# Fitting a helical minibinder to a YceI-like protein

A phenylalanine offers its ring on a strand of our target, the lipid/polyisoprenoid-binding YceI-like domain-containing protein from Gammaproteobacteria. Nearby, a loop presents an isoleucine between two prolines.

Target sequence: MSIAGSFQVIINSPLGDTEATLNLDVTGESVSGSIYSQDVLQNFSGGAVNGNEVSWEMDLTRPIPLHLICTATVKGNLISGVMRLGAFGDANFSGTRI

Starting minibinder, 66 residues: SPEEAEEARARRRRLYEDMREILEIKDYEQAMRRVKEVARSFGPDPELAEALEEIREALRERAEAQ

Folding the sequences together gives this model.
């Protein structure tokens, strides 16, 4: 079962909770995609796939510059994962395939 | 403990808010002074140092674009 696709997720962070759409595109062992939240689209590339696990990194620039380190597990229609926010701690996220 | 976890979350929120406020300061010299004050108030921390360096770079780029 491919991990590629679109997921509606809820992100629970120390900075508050929010909803997002996560898109994952897989090419070989590489992953790219986007996160759309609060009218802002953030793209990423260069991530890795290992079985049903995926990891990627991305840089936010607003409201403050922040480098995110993200990991997730996809099982069928379900996704769950963690975004490491550096000095601001970790955010968990989970959701379902659209 | 629950109390220690809440204090850590409050501290992280305060740091985030301070960084957002720094980026709202238009004067480069004033913004850089606030970066130093924030660094002192939160103490040494490798992740904090990296975050503050990102802020300094953003301020520098903004100043050069003007």
């Amino acid at each position: 079962m491919s991990i590629a696709g679109s997921f509606q997720v809820i992100i629970n962070s120390p900075l508050g909770d929010t909803e997002a759409t996560l898109n994952l595109d897989v090419t070989g062992e590489s992953v790219s995609g986007s996160i759309y939240s609060q009218d802002v689209l953030q793209n990423f590339s260069g991530g890795a796939v290992n079985g049903n696990e995926v990891s990627w990194e991305m840089d936010l620039t607003r409201p403050i510059p922040l480098h995110l380190i993200c990991t997730a597990t996809v099982k069928g229609n379900l996704i769950s994962g963690v975004m490491r926010l550096g000095a601001f701690g970790d955010a968990n996220f989970s959701g379902t395939r659209i | 403990s629950p109390e220690e976890a809440e204090e850590a979350r409050a501290r992280r929120r305060r740091l985030y808010e301070d960084m957002r406020e720094i980026l709202e300061i238009k004067d480069y010299e004033q913004a850089m002074r606030r970066v130093k004050e924030v660094a002192r108030s939160f103490g040494p921390d490798p992740e904090l140092a990296e975050a503050l360096e990102e802020i300094r770079e953003a301020l520098r780029e903004r100043a050069e674009a003007q």

Binder helix 1 lies against target F88, P63 and I64, while helix 3 meets target P65, G86 and A87. All structures and outcomes here are computed rather than measured, so real binding may differ. Each round mutates the parent sequence, meaning the best binder so far, and mutated positions always belong to the binder.

## The contacts around target F88

Round 1 changes L to K at position 15, Y to I at position 16 and I to V at position 55. The original leucine touches target F88, the tyrosine spans target L15, P63, I64 and F88, and the isoleucine meets target P65. Carrying these mutations, the modelled complex appears far less stable than the parent's. No reliable pose emerges. Added charge and smaller side chains may both suit this nonpolar surface poorly.

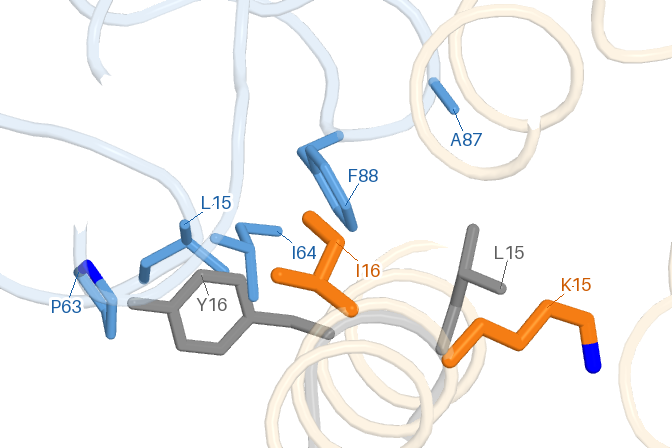
Y to I at position 16 and L to K at position 15, overlaid on the parent's pose near target I64 and F88, with old side chains gray, new ones orange and target residues blue. Throughout, dashed lines are the polar contacts of just the one model drawn; some don't hold up in repeat predictions, and the text doesn't count them.

Round 2 changes only that tyrosine, Y to L at position 16. The predicted effect is reduced target engagement. The binder's placement is uncertain, but leucine probably cannot match the ring's reach across the site.

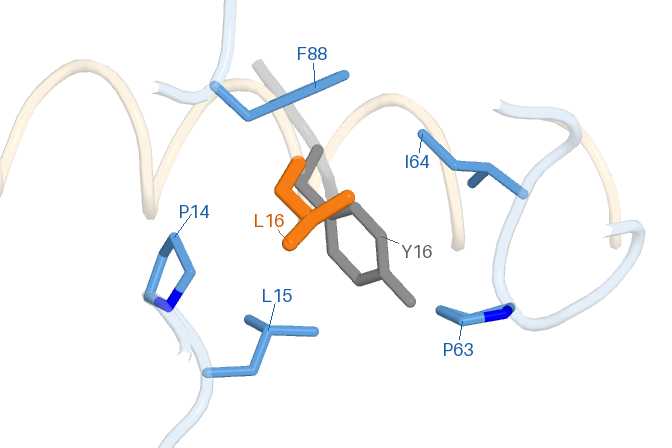
Y to L at position 16, beside target L15, P63, I64 and F88.

## Helix 3 and the edges of the site

Round 3 changes R to K at position 12, E to Y at position 47 and E to I at position 54. The old residues touch target F88 and G89, G86 and A87, and P65, respectively. With this trio, the binder is expected to bind worse. Without a dependable pose, contacts cannot tell us why.

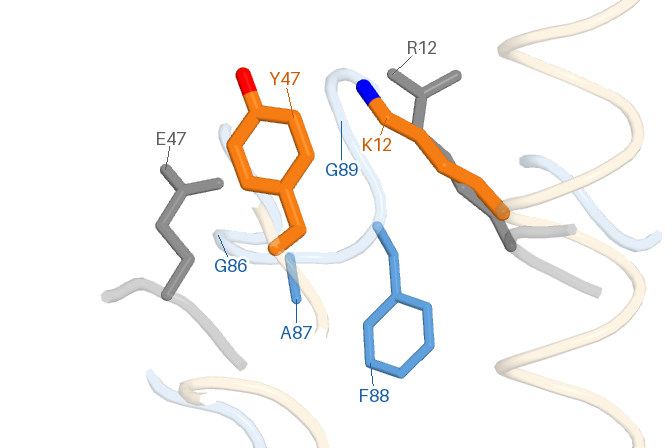
R to K at position 12 and E to Y at position 47, near target G86 through G89.

Round 4 changes E to R at position 54, where glutamate rests against target P65. This variant's predicted engagement intensifies greatly. Arginine keeps that contact, reaches target H67 and forms a salt bridge with target D59. Replacing a negative charge with a positive one near an aspartate likely explains the gain. This becomes the parent sequence.

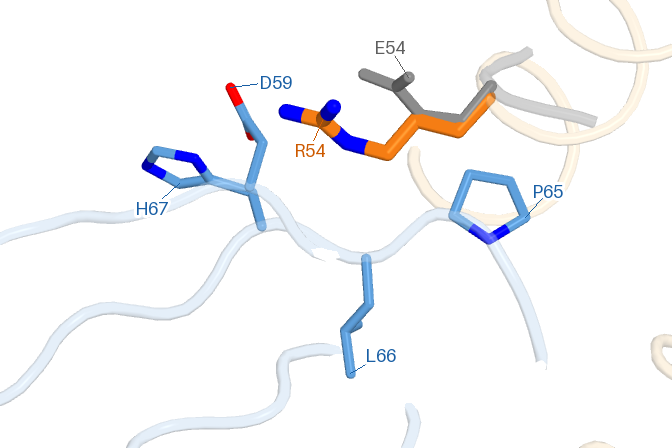
E to R at position 54, with target D59, P65 and H67.

## Helix 1 and the loop around target I64

Round 5 changes Y to L at position 16, K to Y at position 36 and R to E at position 54. The tyrosine bridges target I64 and F88, the lysine has no steady partner, and the arginine pairs with target D59. So altered, the modelled complex appears far less stable. It has no trustworthy pose, though both the leucine and the glutamate have already compared poorly in isolation.

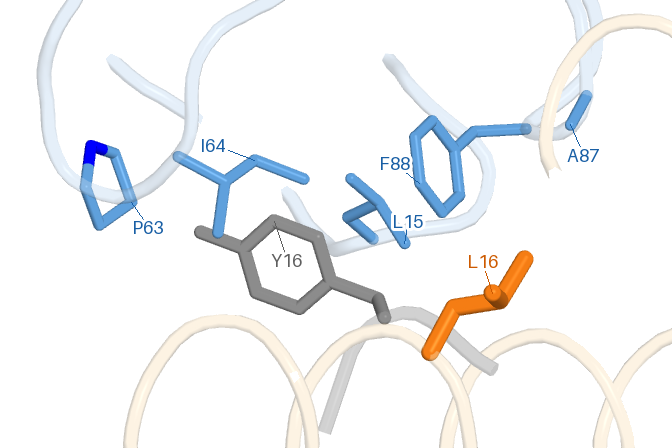
Y to L at position 16, overlaid on the parent's pose near target P63, I64 and F88.

Round 6 changes M to W at position 19, which touches target I64 and F88, and again R to E at position 54, the partner of target D59. The computed effect is sharply reduced engagement, with placement unresolved. Losing the salt bridge could suffice, so we cannot judge tryptophan separately.

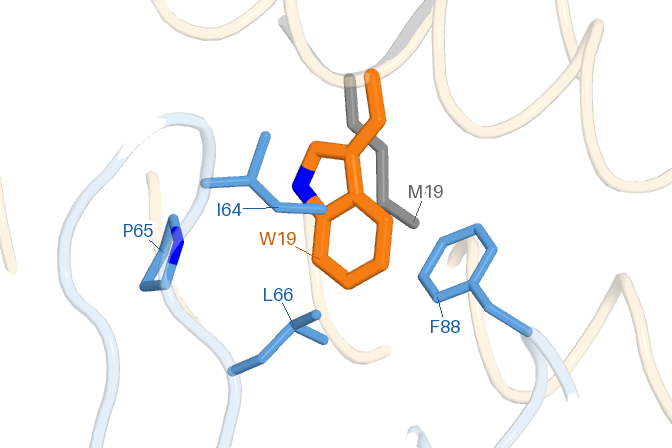
M to W at position 19, near target I64 and F88.

Round 7 changes R to E at position 13, which grazes target P14 and L15, and R to N at position 20, which lies against target P63 and I64. As for this pair, predicted binding ends up much worse. Binder E13 just brushes target P14, and binder N20 scarcely reaches its loop partners. Asparagine may be too short to replace arginine's nonpolar stem, although the charge reversal could also matter.

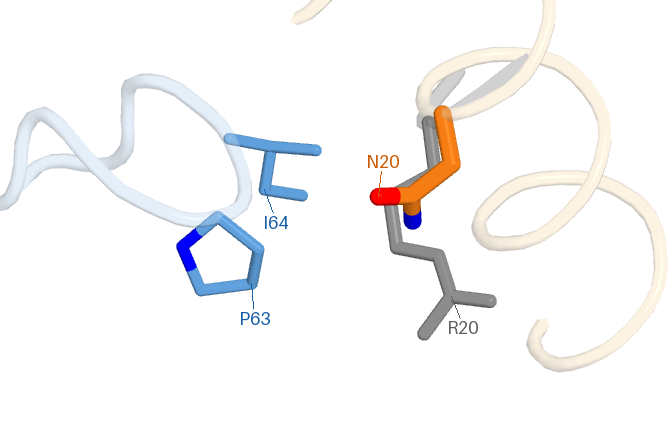
R to N at position 20, facing target P63 and I64.

## Target A87 and its surroundings

Round 8 changes E to I at position 47, which contacts target G86 and A87. The variant's predicted engagement fades sharply. Isoleucine touches the same residues, so the contacts do not explain the loss.

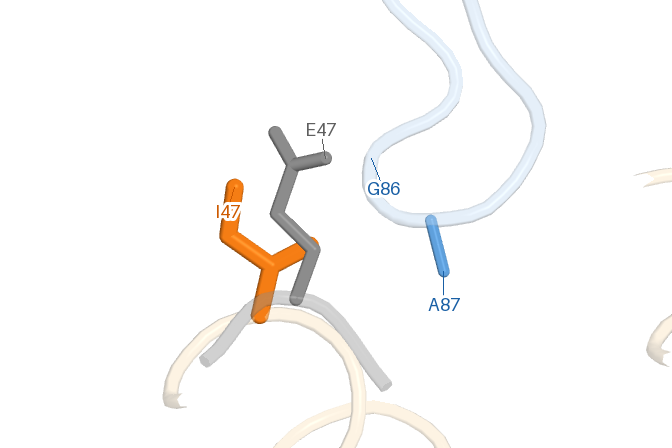
E to I at position 47, beside target G86 and A87.

Round 9 combines Y to L at position 16, replacing the ring between target I64 and F88, with L to I at position 48, which grazes target A87. Carrying both, the modelled complex appears less stable. The binder shifts: its L16 meets target P14 and F88, and its I48 has no lasting contact. Binder R20 leaves target P63 and I64 to hydrogen-bond with the backbone of target P14, and the salt bridge disappears. The tyrosine may therefore help hold the binder in register.

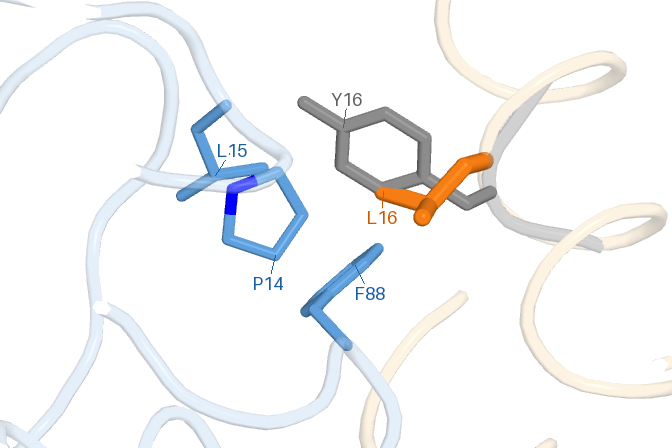
Y to L at position 16, with the parent overlaid on the new pose near target P14, L15 and F88.

Round 10 changes R to W at position 12, R to Y at position 20 and R to H at position 54. These arginines meet target F88, the I64 loop and the D59 region, respectively. The expected effect is greatly reduced engagement. No convincing pose is found; histidine, shorter and mostly neutral, probably cannot preserve the salt bridge, and the other rings may fit poorly.

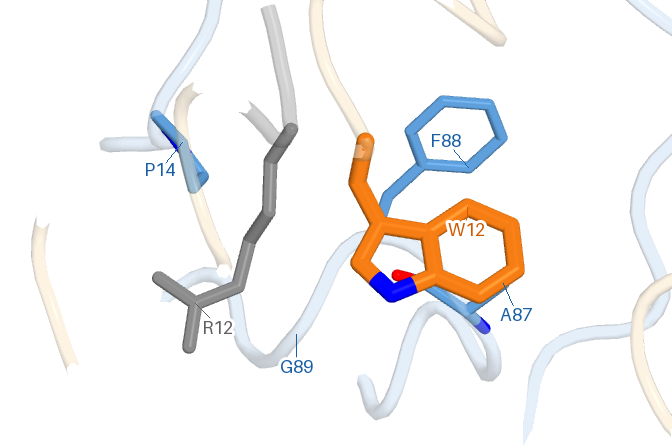
R to W at position 12, near target P14 and F88.

## The nonpolar face, from target P65 to F88

Round 11 changes L to V at position 48, lightly touching target A87, and I to L at position 55, against target P65. With these mutations, the binder is predicted to bind better. Both positions keep their partners, while target P65 gains binder A58 and loses binder R54. A subtly better fit is plausible, though neither mutation is isolated. Both enter the parent sequence.

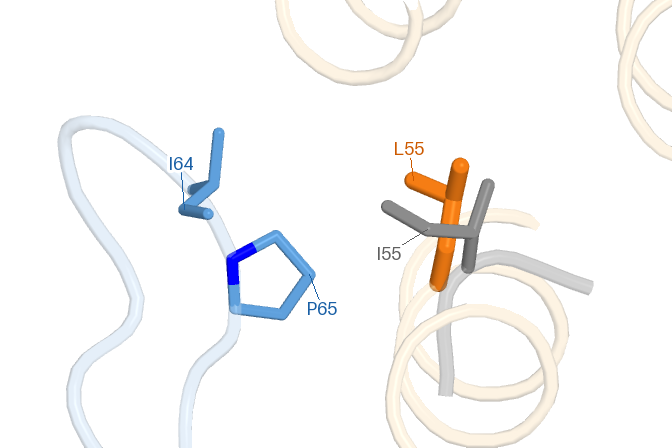
I to L at position 55, beside target I64 and P65.

Round 12 changes L to I at position 15, on target F88, and L to E at position 23, on target I64. This variant's modelled engagement falls steeply. Isoleucine retains its partner, but glutamate loses target I64 and only skims P63. Trading a hydrophobic contact for a charge is a likely contributor.

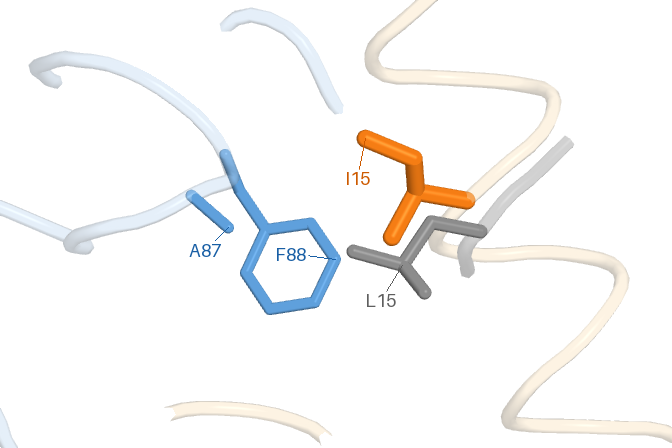
L to I at position 15, beside target A87 and F88.

Round 13 changes R to A at position 12, R to L at position 20 and K to D at position 36. The first touches target F88, the second target P63 and I64, and the third nothing consistently. Carrying these mutations, the computed complex appears more stable. Alanine and leucine keep those partners, aspartate makes no steady contact, and binder R9 now reaches target P14. Nonpolar side chains may suit this patch better, but credit cannot be divided. All three join the parent sequence.

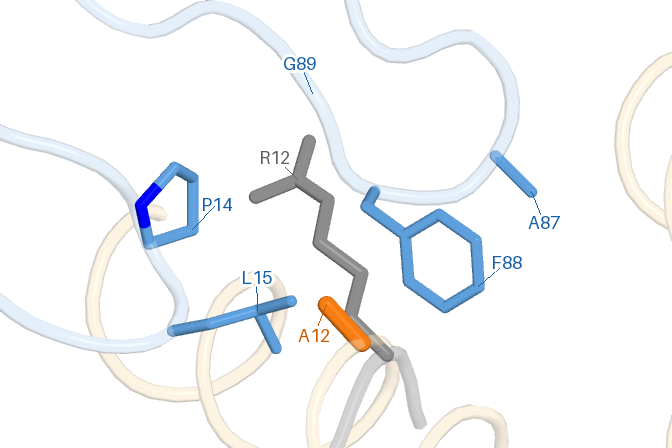
R to A at position 12, near target P14 and F88.

Round 14 changes M to R at position 19, L to P at position 20 and L to K at position 23, all contacts of target I64. The predicted effect is far weaker engagement, without a settled pose. Charges probably spoil the hydrophobic patch, and proline may distort the helix.

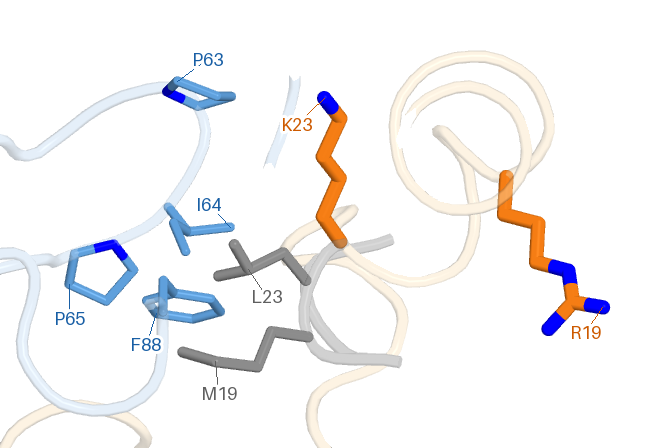
M to R at position 19 and L to K at position 23, overlaid on the parent's pose around target I64.

Round 15 changes L to W at position 15, on target F88, and R to L at position 54, on target D59 and H67. As for this pair, expected binding ends up much worse. Tryptophan covers target A87 and F88, and leucine meets target L66 and H67, but binder E47 loses target A87. The added packing seemingly cannot repay the missing salt bridge.

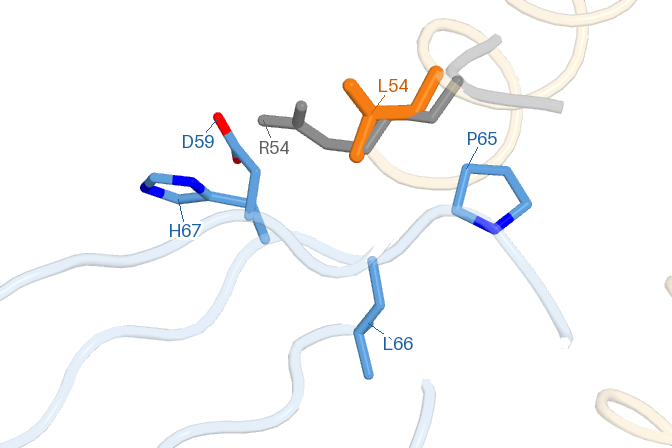
R to L at position 54, with target D59, L66 and H67.

Round 16 changes A to Y at position 12, on target F88, and L to F at position 55, on target P65. The variant's predicted engagement fades. Tyrosine adds target P14, A87 and G89, and phenylalanine keeps its partner, but binder Y16 loses target P63. The larger rings may disturb the existing fit.

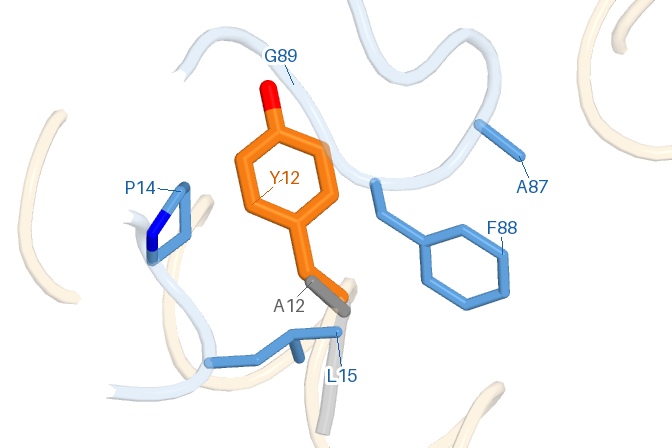
A to Y at position 12, among target P14, A87, F88 and G89.

## The whole interface

The best design comes from round 13 and retains the mutations of rounds 4 and 11. It is predicted to bind far better than the start, with a confidently modelled interface.

Final sequence: SPEEAEEARARARRLYEDMLEILEIKDYEQAMRRVDEVARSFGPDPEVAEALERLREALRERAEAQ

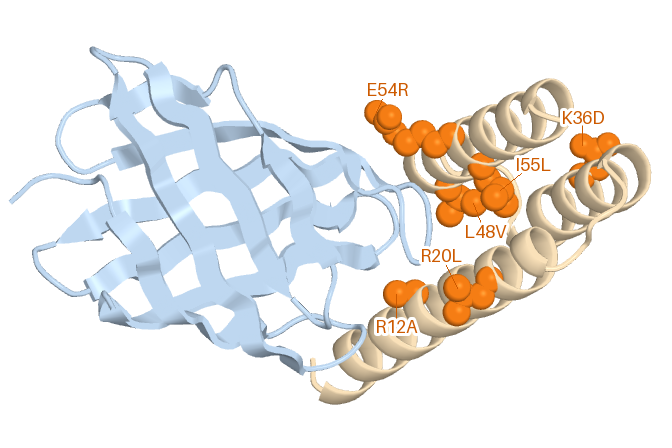
The final complex, with the target pale blue, the binder pale orange and side chains that differ from the start as orange spheres.

On binder helix 1, the predictions favor Y16 spanning the site, with nonpolar M19, L20 and L23 around target I64. Binder A12 and L15 cover target F88. On helix 3, they favor R54 opposite target D59, E47 beside target G86 and A87, and aliphatic L55 with A58 against target P65.

Single mutations support the choices at positions 16, 47 and 54; the rest are inferred from combinations or contacts. The predictions argue against shrinking the tyrosine, breaking the salt bridge, putting charge at positions 19 and 23 or proline in helix 1, and assuming that a larger ring fits better because it touches more.